Researcher: The target is the Mut7-C RNAse domain-containing protein from Thermofilaceae.

Target sequence: MEVVVDGMLGKLARWLRLVGVRALYYSGADDREIETLLEQKPGLLFLTRDKALQRHLSRRGFKALLVPEGREEDVLAHVFQRLGVEPIFRPERALCSICGSPLARASREDVAGLVPARVLDAYSEFYVCTGCGQVYWLGTHIREIEKTLEKVRCIVYGKALC

Starting binder: GRKLRKILRYFFRLTYEVLFVEIGDDIWLPGVTEEDFDNLLRYVEEADEPELRPVKPIIKALIRLMKAILREKRRRRQ

Backbone model:
């Protein structure tokens, strides 16, 4: 699945990439530029908080989703539900937060010299971006990611005791 | 205008993230990034609106300041 994300929704775009959605940034100020992009890829969804822009694009026949204001969990739940995307983190399916390219599993030996020795000694499971070469590992903040996505799943699926 | 309001609202949101939200030290955790400020800076540079023109330099300077503050916070966590 692929979407275009308003450049003013950077954090949302990174959440989308984390759950395996190809999020392309649009950071330009010219409404005609986004129209040209959407014409080249029929059916591509544009995500924005700009109500006037969303309305304009919709009138022109483009798919544009207005992203609400609110708590992070509520915003993510709204967006993931509208996209039909499961709020689940699977590192083997995650996309690079920097460039959006797929990741490839890598061994400690493969990343030696690419990460600090402290990281190399502490972790054994690595992933490397196939597009930009950024190295990832399952650090201490993975628990925070899963905690946030659990809250999102409770909102989307109605599990009030989560 | 519309574009100036968009810029200010997003700048405040990014600034709140830098000042009040804990910045993760692994790249997986979604949070504010230097790229967010670069995207906003690009938007300010490209936007053409009478109300924005006289304040563009100060807005760009503020964006660069907050980007530098974020960079320093991330450096200190390493």

Modeller: All structures and binding outcomes here come from computation, not measurement.

Researcher: Round one changes Leu40 to Gly and Tyr43 to His in the binder's second helix. Leu40 grazes target Met8, while Tyr43 rests against target Met8, Gly28 and Ala29.

Modeller: Predicted binding is greatly reduced, so the starting design remains the reference, the best so far, on which each round builds. His43 keeps only Met8, and Gly40 has no lasting contact. Lost packing and glycine's tendency to loosen helices may both contribute.

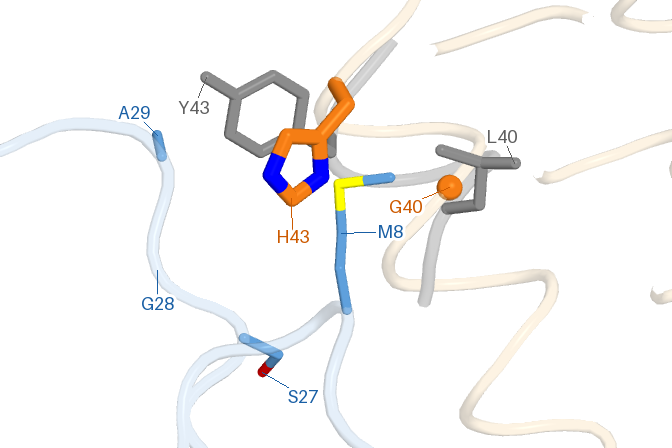
Tyr43 to His and Leu40 to Gly, with old side chains gray, new ones orange, and target Met8, Ser27, Gly28 and Ala29 blue. The close-ups each come from a single predicted structure, whose polar contacts are dashed; some don't hold up in repeat predictions, and the text doesn't count them.

Researcher: What about Asn39 to Asp with Leu40 to Arg? In that same helix, Asn39 lies against target Ser27, and Leu40 beside target Met8.

Modeller: The pair is predicted to be severely damaging. No reliable bound arrangement emerges, so contacts cannot explain it, though the new charges may suit this uncharged patch poorly.

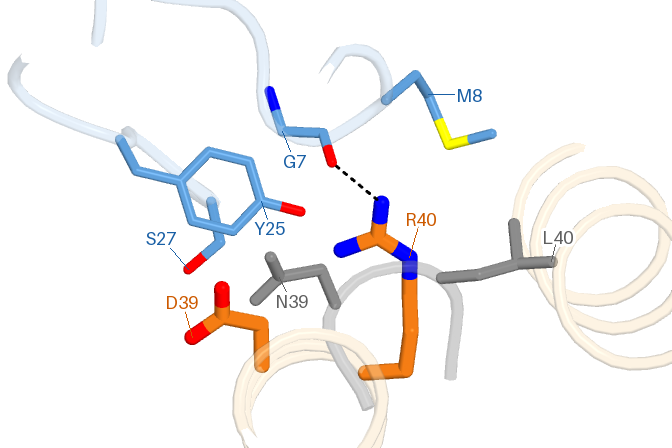
Asn39 to Asp and Leu40 to Arg, with target Gly7, Met8, Tyr25 and Ser27.

Researcher: Next are Tyr10 to Lys in the first helix and Trp28 to Leu in the loop. Tyr10 touches target Met8. Trp28 nestles among target Leu18, Phe89, Pro91, Ala94, Leu103, Tyr136 and Ile142, hydrogen bonding to the Trp137 backbone.

Modeller: Predicted binding is reduced. Lys10 still touches Met8 and bonds to its backbone, but Leu28 retains only Phe89 and Tyr136. Leucine probably underfills this hydrophobic pocket, although the substitutions are not separated.

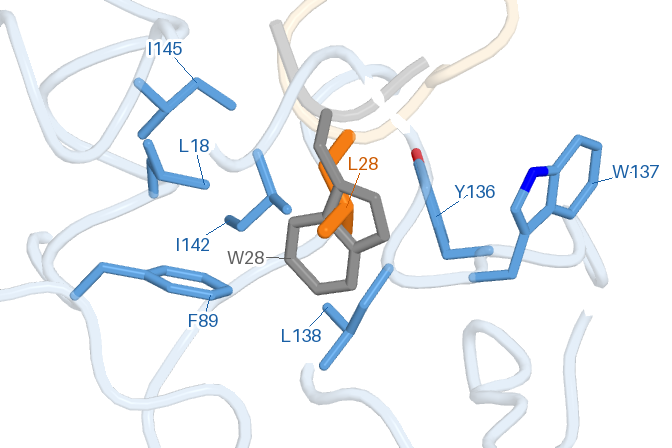
Trp28 to Leu among target residues including Leu18, Phe89, Tyr136 and Ile142.

Researcher: And Val32 to Tyr with Thr33 to Tyr? Both loop residues meet target Arg14, Val32 only faintly.

Modeller: Together they are predicted to be damaging. Tyr32 reaches target Lys11 and Tyr33 stays against Arg14, so the contacts offer no clear cause.

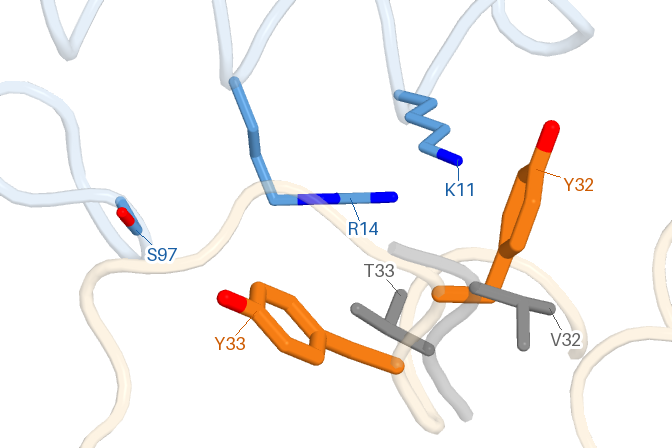
Thr33 to Tyr and Val32 to Tyr near target Lys11, Arg14 and Ser97.

Researcher: How about Thr33 to Ser, beside target Arg14, with Glu35 to Tyr? Glu35, in the second helix, brushes target Tyr25 and Ile98.

Modeller: Predicted binding is essentially unchanged, and neither is kept. Tyr35 settles against Ile98 while Ser33 nearly loses Arg14, perhaps an even trade.

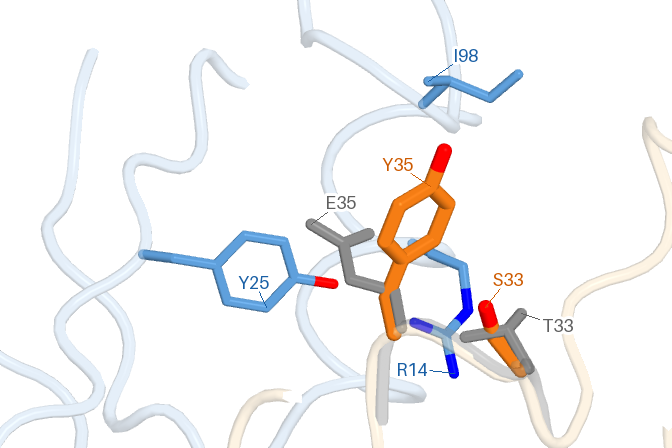
Glu35 to Tyr and Thr33 to Ser with target Arg14, Tyr25 and Ile98.

Researcher: Consider Arg13 to Glu with Thr33 to Asp. Arg13, in the first helix, forms a salt bridge with target Glu69 but sits near the positive target Arg49. Thr33 leans on target Arg14.

Modeller: These are predicted to be tolerated, without replacing the reference. Glu13 pairs with Arg49 but now neighbours the negative Glu69, so either charge apparently meets both attraction and repulsion. Asp33 hardly reaches Arg14.

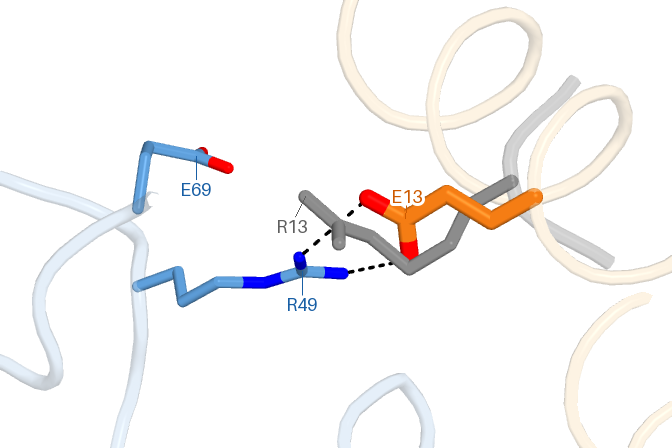
Arg13 to Glu beside target Arg49 and Glu69.

Researcher: Suppose we combine Arg13 to Gln, near that charged pair, with Tyr43 to Leu, where the ring covers target Met8, Gly28 and Ala29?

Modeller: That reduces predicted binding. Gln13 has no stable partner, and Leu43 holds only Met8. Histidine also lost Gly28 and Ala29, suggesting that tyrosine fits this target loop better.

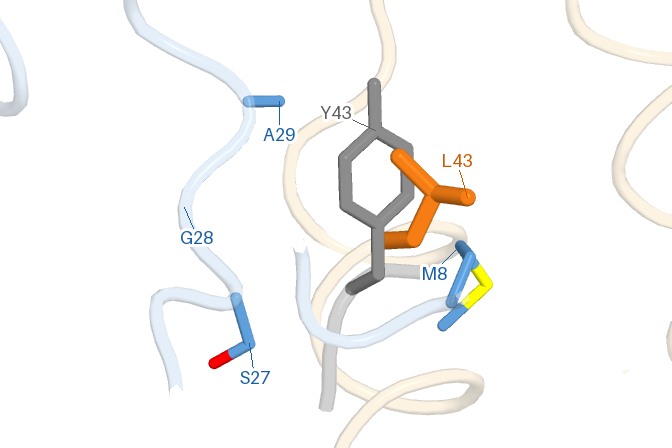
Tyr43 to Leu with target Met8, Ser27, Gly28 and Ala29.

Researcher: What of Arg42 to Trp and Ala47 to Leu? Arg42 hydrogen bonds from the second helix to target Ser27; Ala47, in the following loop, skims target Ala29.

Modeller: Predicted binding is about unchanged, so the reference stands. Trp42 bonds to the Ser27 backbone and lies against target Gly28, plausibly replacing what arginine supplied. Leu47 finds no consistent contact.

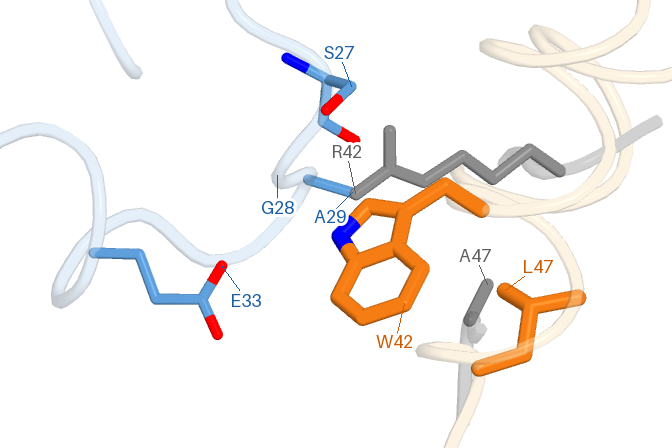
Arg42 to Trp and Ala47 to Leu near target Ser27, Gly28, Ala29 and Glu33.

Researcher: Now take Tyr10 to Asn and Gly31 to Arg. Tyr10 rests on target Met8, and the loop's Gly31 bonds through its backbone to target Arg14.

Modeller: This pair is predicted to be advantageous and enters the reference. Asn10 still touches Met8. Arg31 preserves the backbone bond and adds a salt bridge to target Glu144, while binder Asn39 and Leu40 gain packing against target Gly7 and Met8, respectively. The charge pairing may help, but neither substitution can be credited alone.

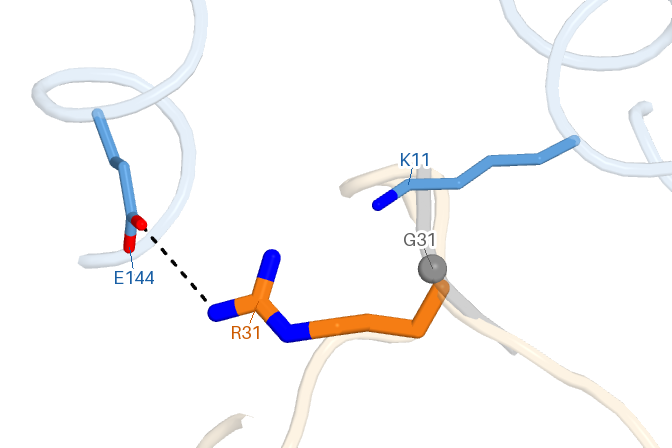
Gly31 to Arg with target Lys11 and Glu144.

Researcher: From there, what do Val32 to Phe and Glu35 to Ser do? Val32 lightly contacts target Arg14, and Glu35 just reaches target Tyr25 and Ile98.

Modeller: Predicted binding is sharply reduced, and the binder cannot be placed with confidence. Tyrosine at 32 also accompanied a loss, so aromatic bulk may disturb the loop, but there are no dependable contacts to support this.

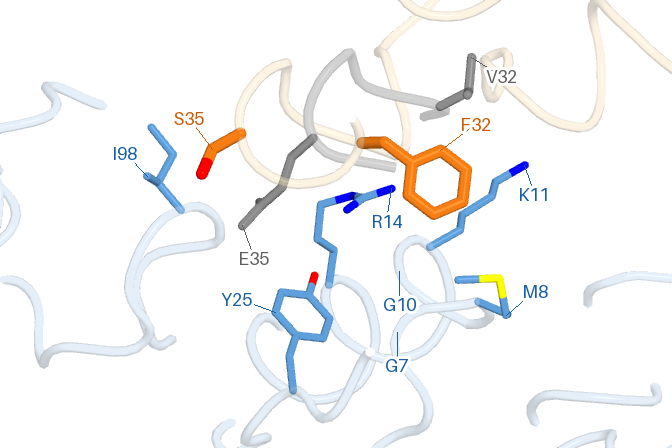
Glu35 to Ser and Val32 to Phe, overlaid on the earlier design's pose, near target Lys11, Arg14, Tyr25 and Ile98.

Researcher: And Arg13 to Gln with Val32 to Thr? Arg13 now touches target Arg49 besides bridging to Glu69, and Val32 grazes target Arg14.

Modeller: The combination is predicted to be tolerated but is not carried forward. Gln13 scarcely meets Arg49, and Thr32, similar to valine in shape, keeps its faint contact. The salt bridge seems dispensable, which points toward Tyr43 to Leu as the problem in the earlier Gln13 round.

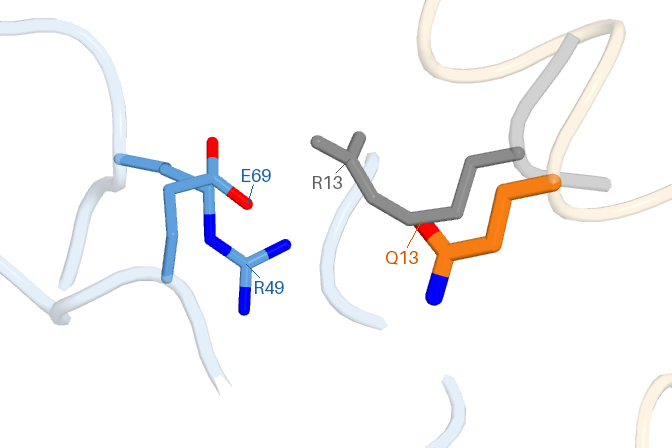
Arg13 to Gln near target Arg49 and Glu69.

Researcher: In the second helix, Asp36 forms a salt bridge with target Arg14, and Arg42 bonds to target Ser27. What follows from Asp36 to Ala and Arg42 to Lys?

Modeller: They are predicted to be damaging. Ala36 makes no sustained contact, and Lys42 touches Ser27 without the hydrogen bond. Losing the charge pair is a likely cause, though salt bridges to target Lys11 and Glu69 also disappear.

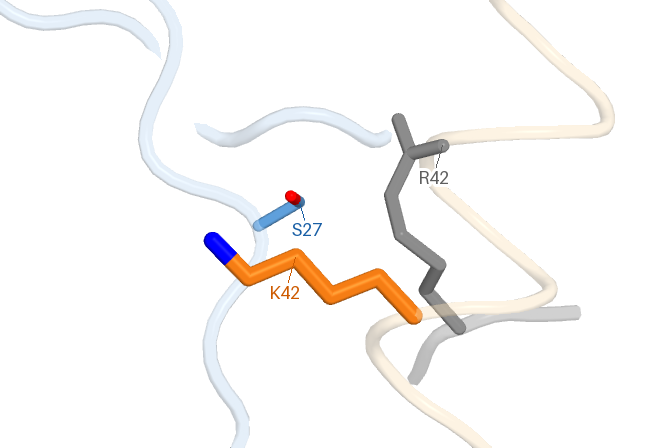
Arg42 to Lys beside target Ser27.

Researcher: How about Glu35 to His, at the fringe of target Tyr25 and Ile98, with Asp36 to Gln, at that Arg14 bridge?

Modeller: Here predicted binding is greatly reduced. His35 lies against Tyr25 and Gln36 hydrogen bonds to Arg14, while binder Leu29 leaves target His141 and Glu144. Both neutral replacements of Asp36 accompany losses, suggesting that its charge matters.

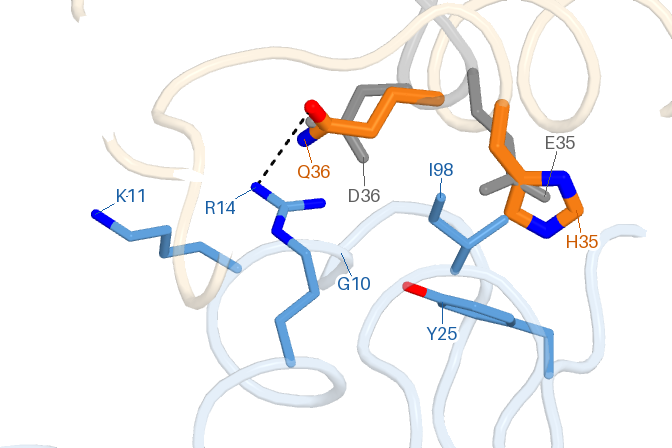
Asp36 to Gln and Glu35 to His near target Lys11, Arg14, Tyr25 and Ile98.

Researcher: In the loop, take Asp26 to Glu and Leu29 to Phe. Asp26 brushes target His141, and Leu29 sits against target His141, Glu144 and Ile145.

Modeller: The prediction is reduced binding. Glu26 presses against His141, while Phe29 keeps Ile145 but turns toward target Lys11, Arg14 and Trp15. Binder Pro30 loses target Trp15 and Leu18, so the larger ring may displace its neighbour.

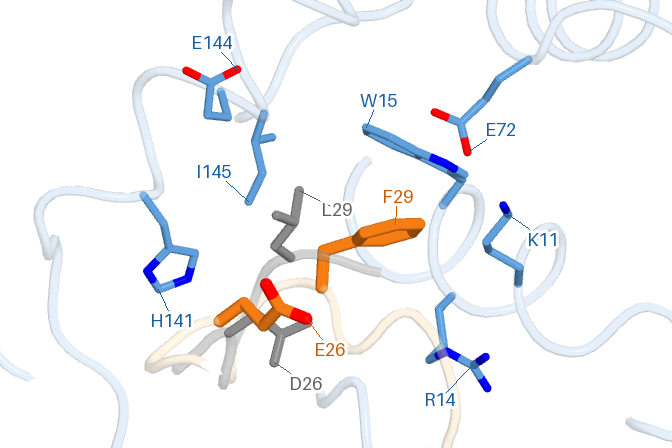
Leu29 to Phe and Asp26 to Glu among target Lys11, Arg14, Trp15, His141, Glu144 and Ile145.

Researcher: What about Lys6 to Tyr with Glu35 to Gln? Lys6, in the first helix, forms salt bridges with target Asp6 and Asp50. Glu35 skims target Tyr25 and Ile98.

Modeller: Predicted binding is improved, and both join the reference. Tyr6 hydrogen bonds to target Asp6 and fits against Asp6, Met8 and Asp50, while Gln35 rests on Tyr25. Broader packing with a polar anchor may outweigh the lost salt bridges, though each substitution's share is unknown.

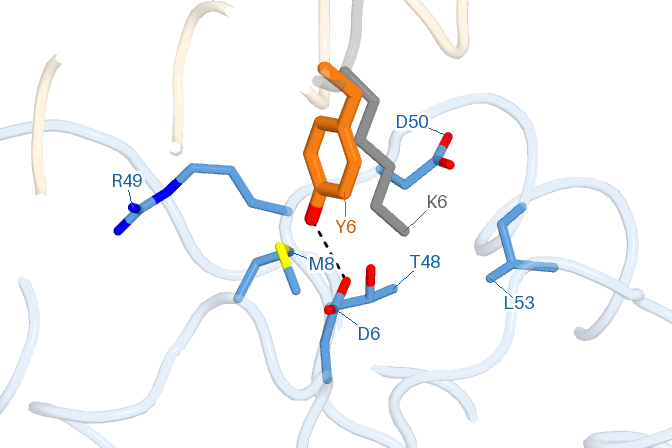
Lys6 to Tyr among target residues including Asp6, Met8 and Asp50.

Researcher: And Trp28 to Ile with Val32 to Glu? Trp28 occupies the pocket around target Phe89 and Tyr136, and Val32 faintly touches target Arg14.

Modeller: This is predicted to be severely damaging. Glu32 gains a salt bridge to Arg14 and a hydrogen bond to target Ser97, but Ile28 retains only Tyr136, and binder Leu29 loses packing too. As with leucine, a poorly filled pocket is the likely cause.

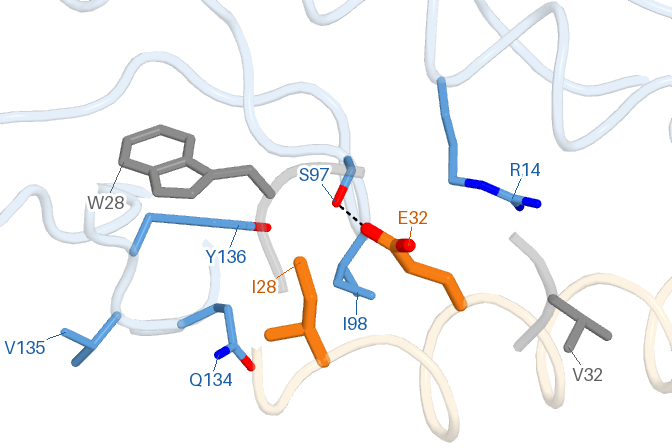
Trp28 to Ile and Val32 to Glu, with the old binder overlaid on the new pose, near target Arg14, Ser97, Ile98 and Tyr136.

Researcher: Which design is best overall?

Modeller: The one carrying Lys6 to Tyr, Tyr10 to Asn, Gly31 to Arg and Glu35 to Gln. Its predicted binding is improved over the start, with a confidently modelled interface.

Final binder: GRKLRYILRNFFRLTYEVLFVEIGDDIWLPRVTEQDFDNLLRYVEEADEPELRPVKPIIKALIRLMKAILREKRRRRQ

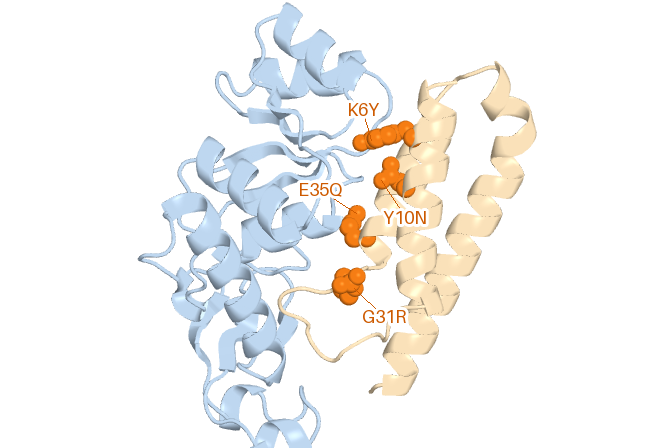
The final complex, with the target pale blue, the binder pale orange and side chains that differ from the start as orange spheres.

Researcher: What does this target want from a binder?

Modeller: Substitutions came in pairs, so individual preferences are inferences. The predictions favor tryptophan at binder position 28, filling the hydrophobic pocket and bonding to the target Trp137 backbone. They also favor a negative charge at 36 facing target Arg14, leucine at 40 beside target Met8, and tyrosine at 43 across target Gly28 and Ala29.

The predicted gains come from binder Tyr6 with Gln35, both uncharged residues that add packing, and from Asn10 with Arg31. Arg31 keeps its backbone bond to target Arg14, but its bridge to target Glu144 is absent from the final model. Binder positions 13, 33 and 42 appear to accept some variety.

The predictions argue against smaller aliphatic residues at 28, neutral ones at 36, glycine or arginine at 40, histidine or leucine at 43, and aromatic bulk at 29 or 32, even where the variant gains other contacts.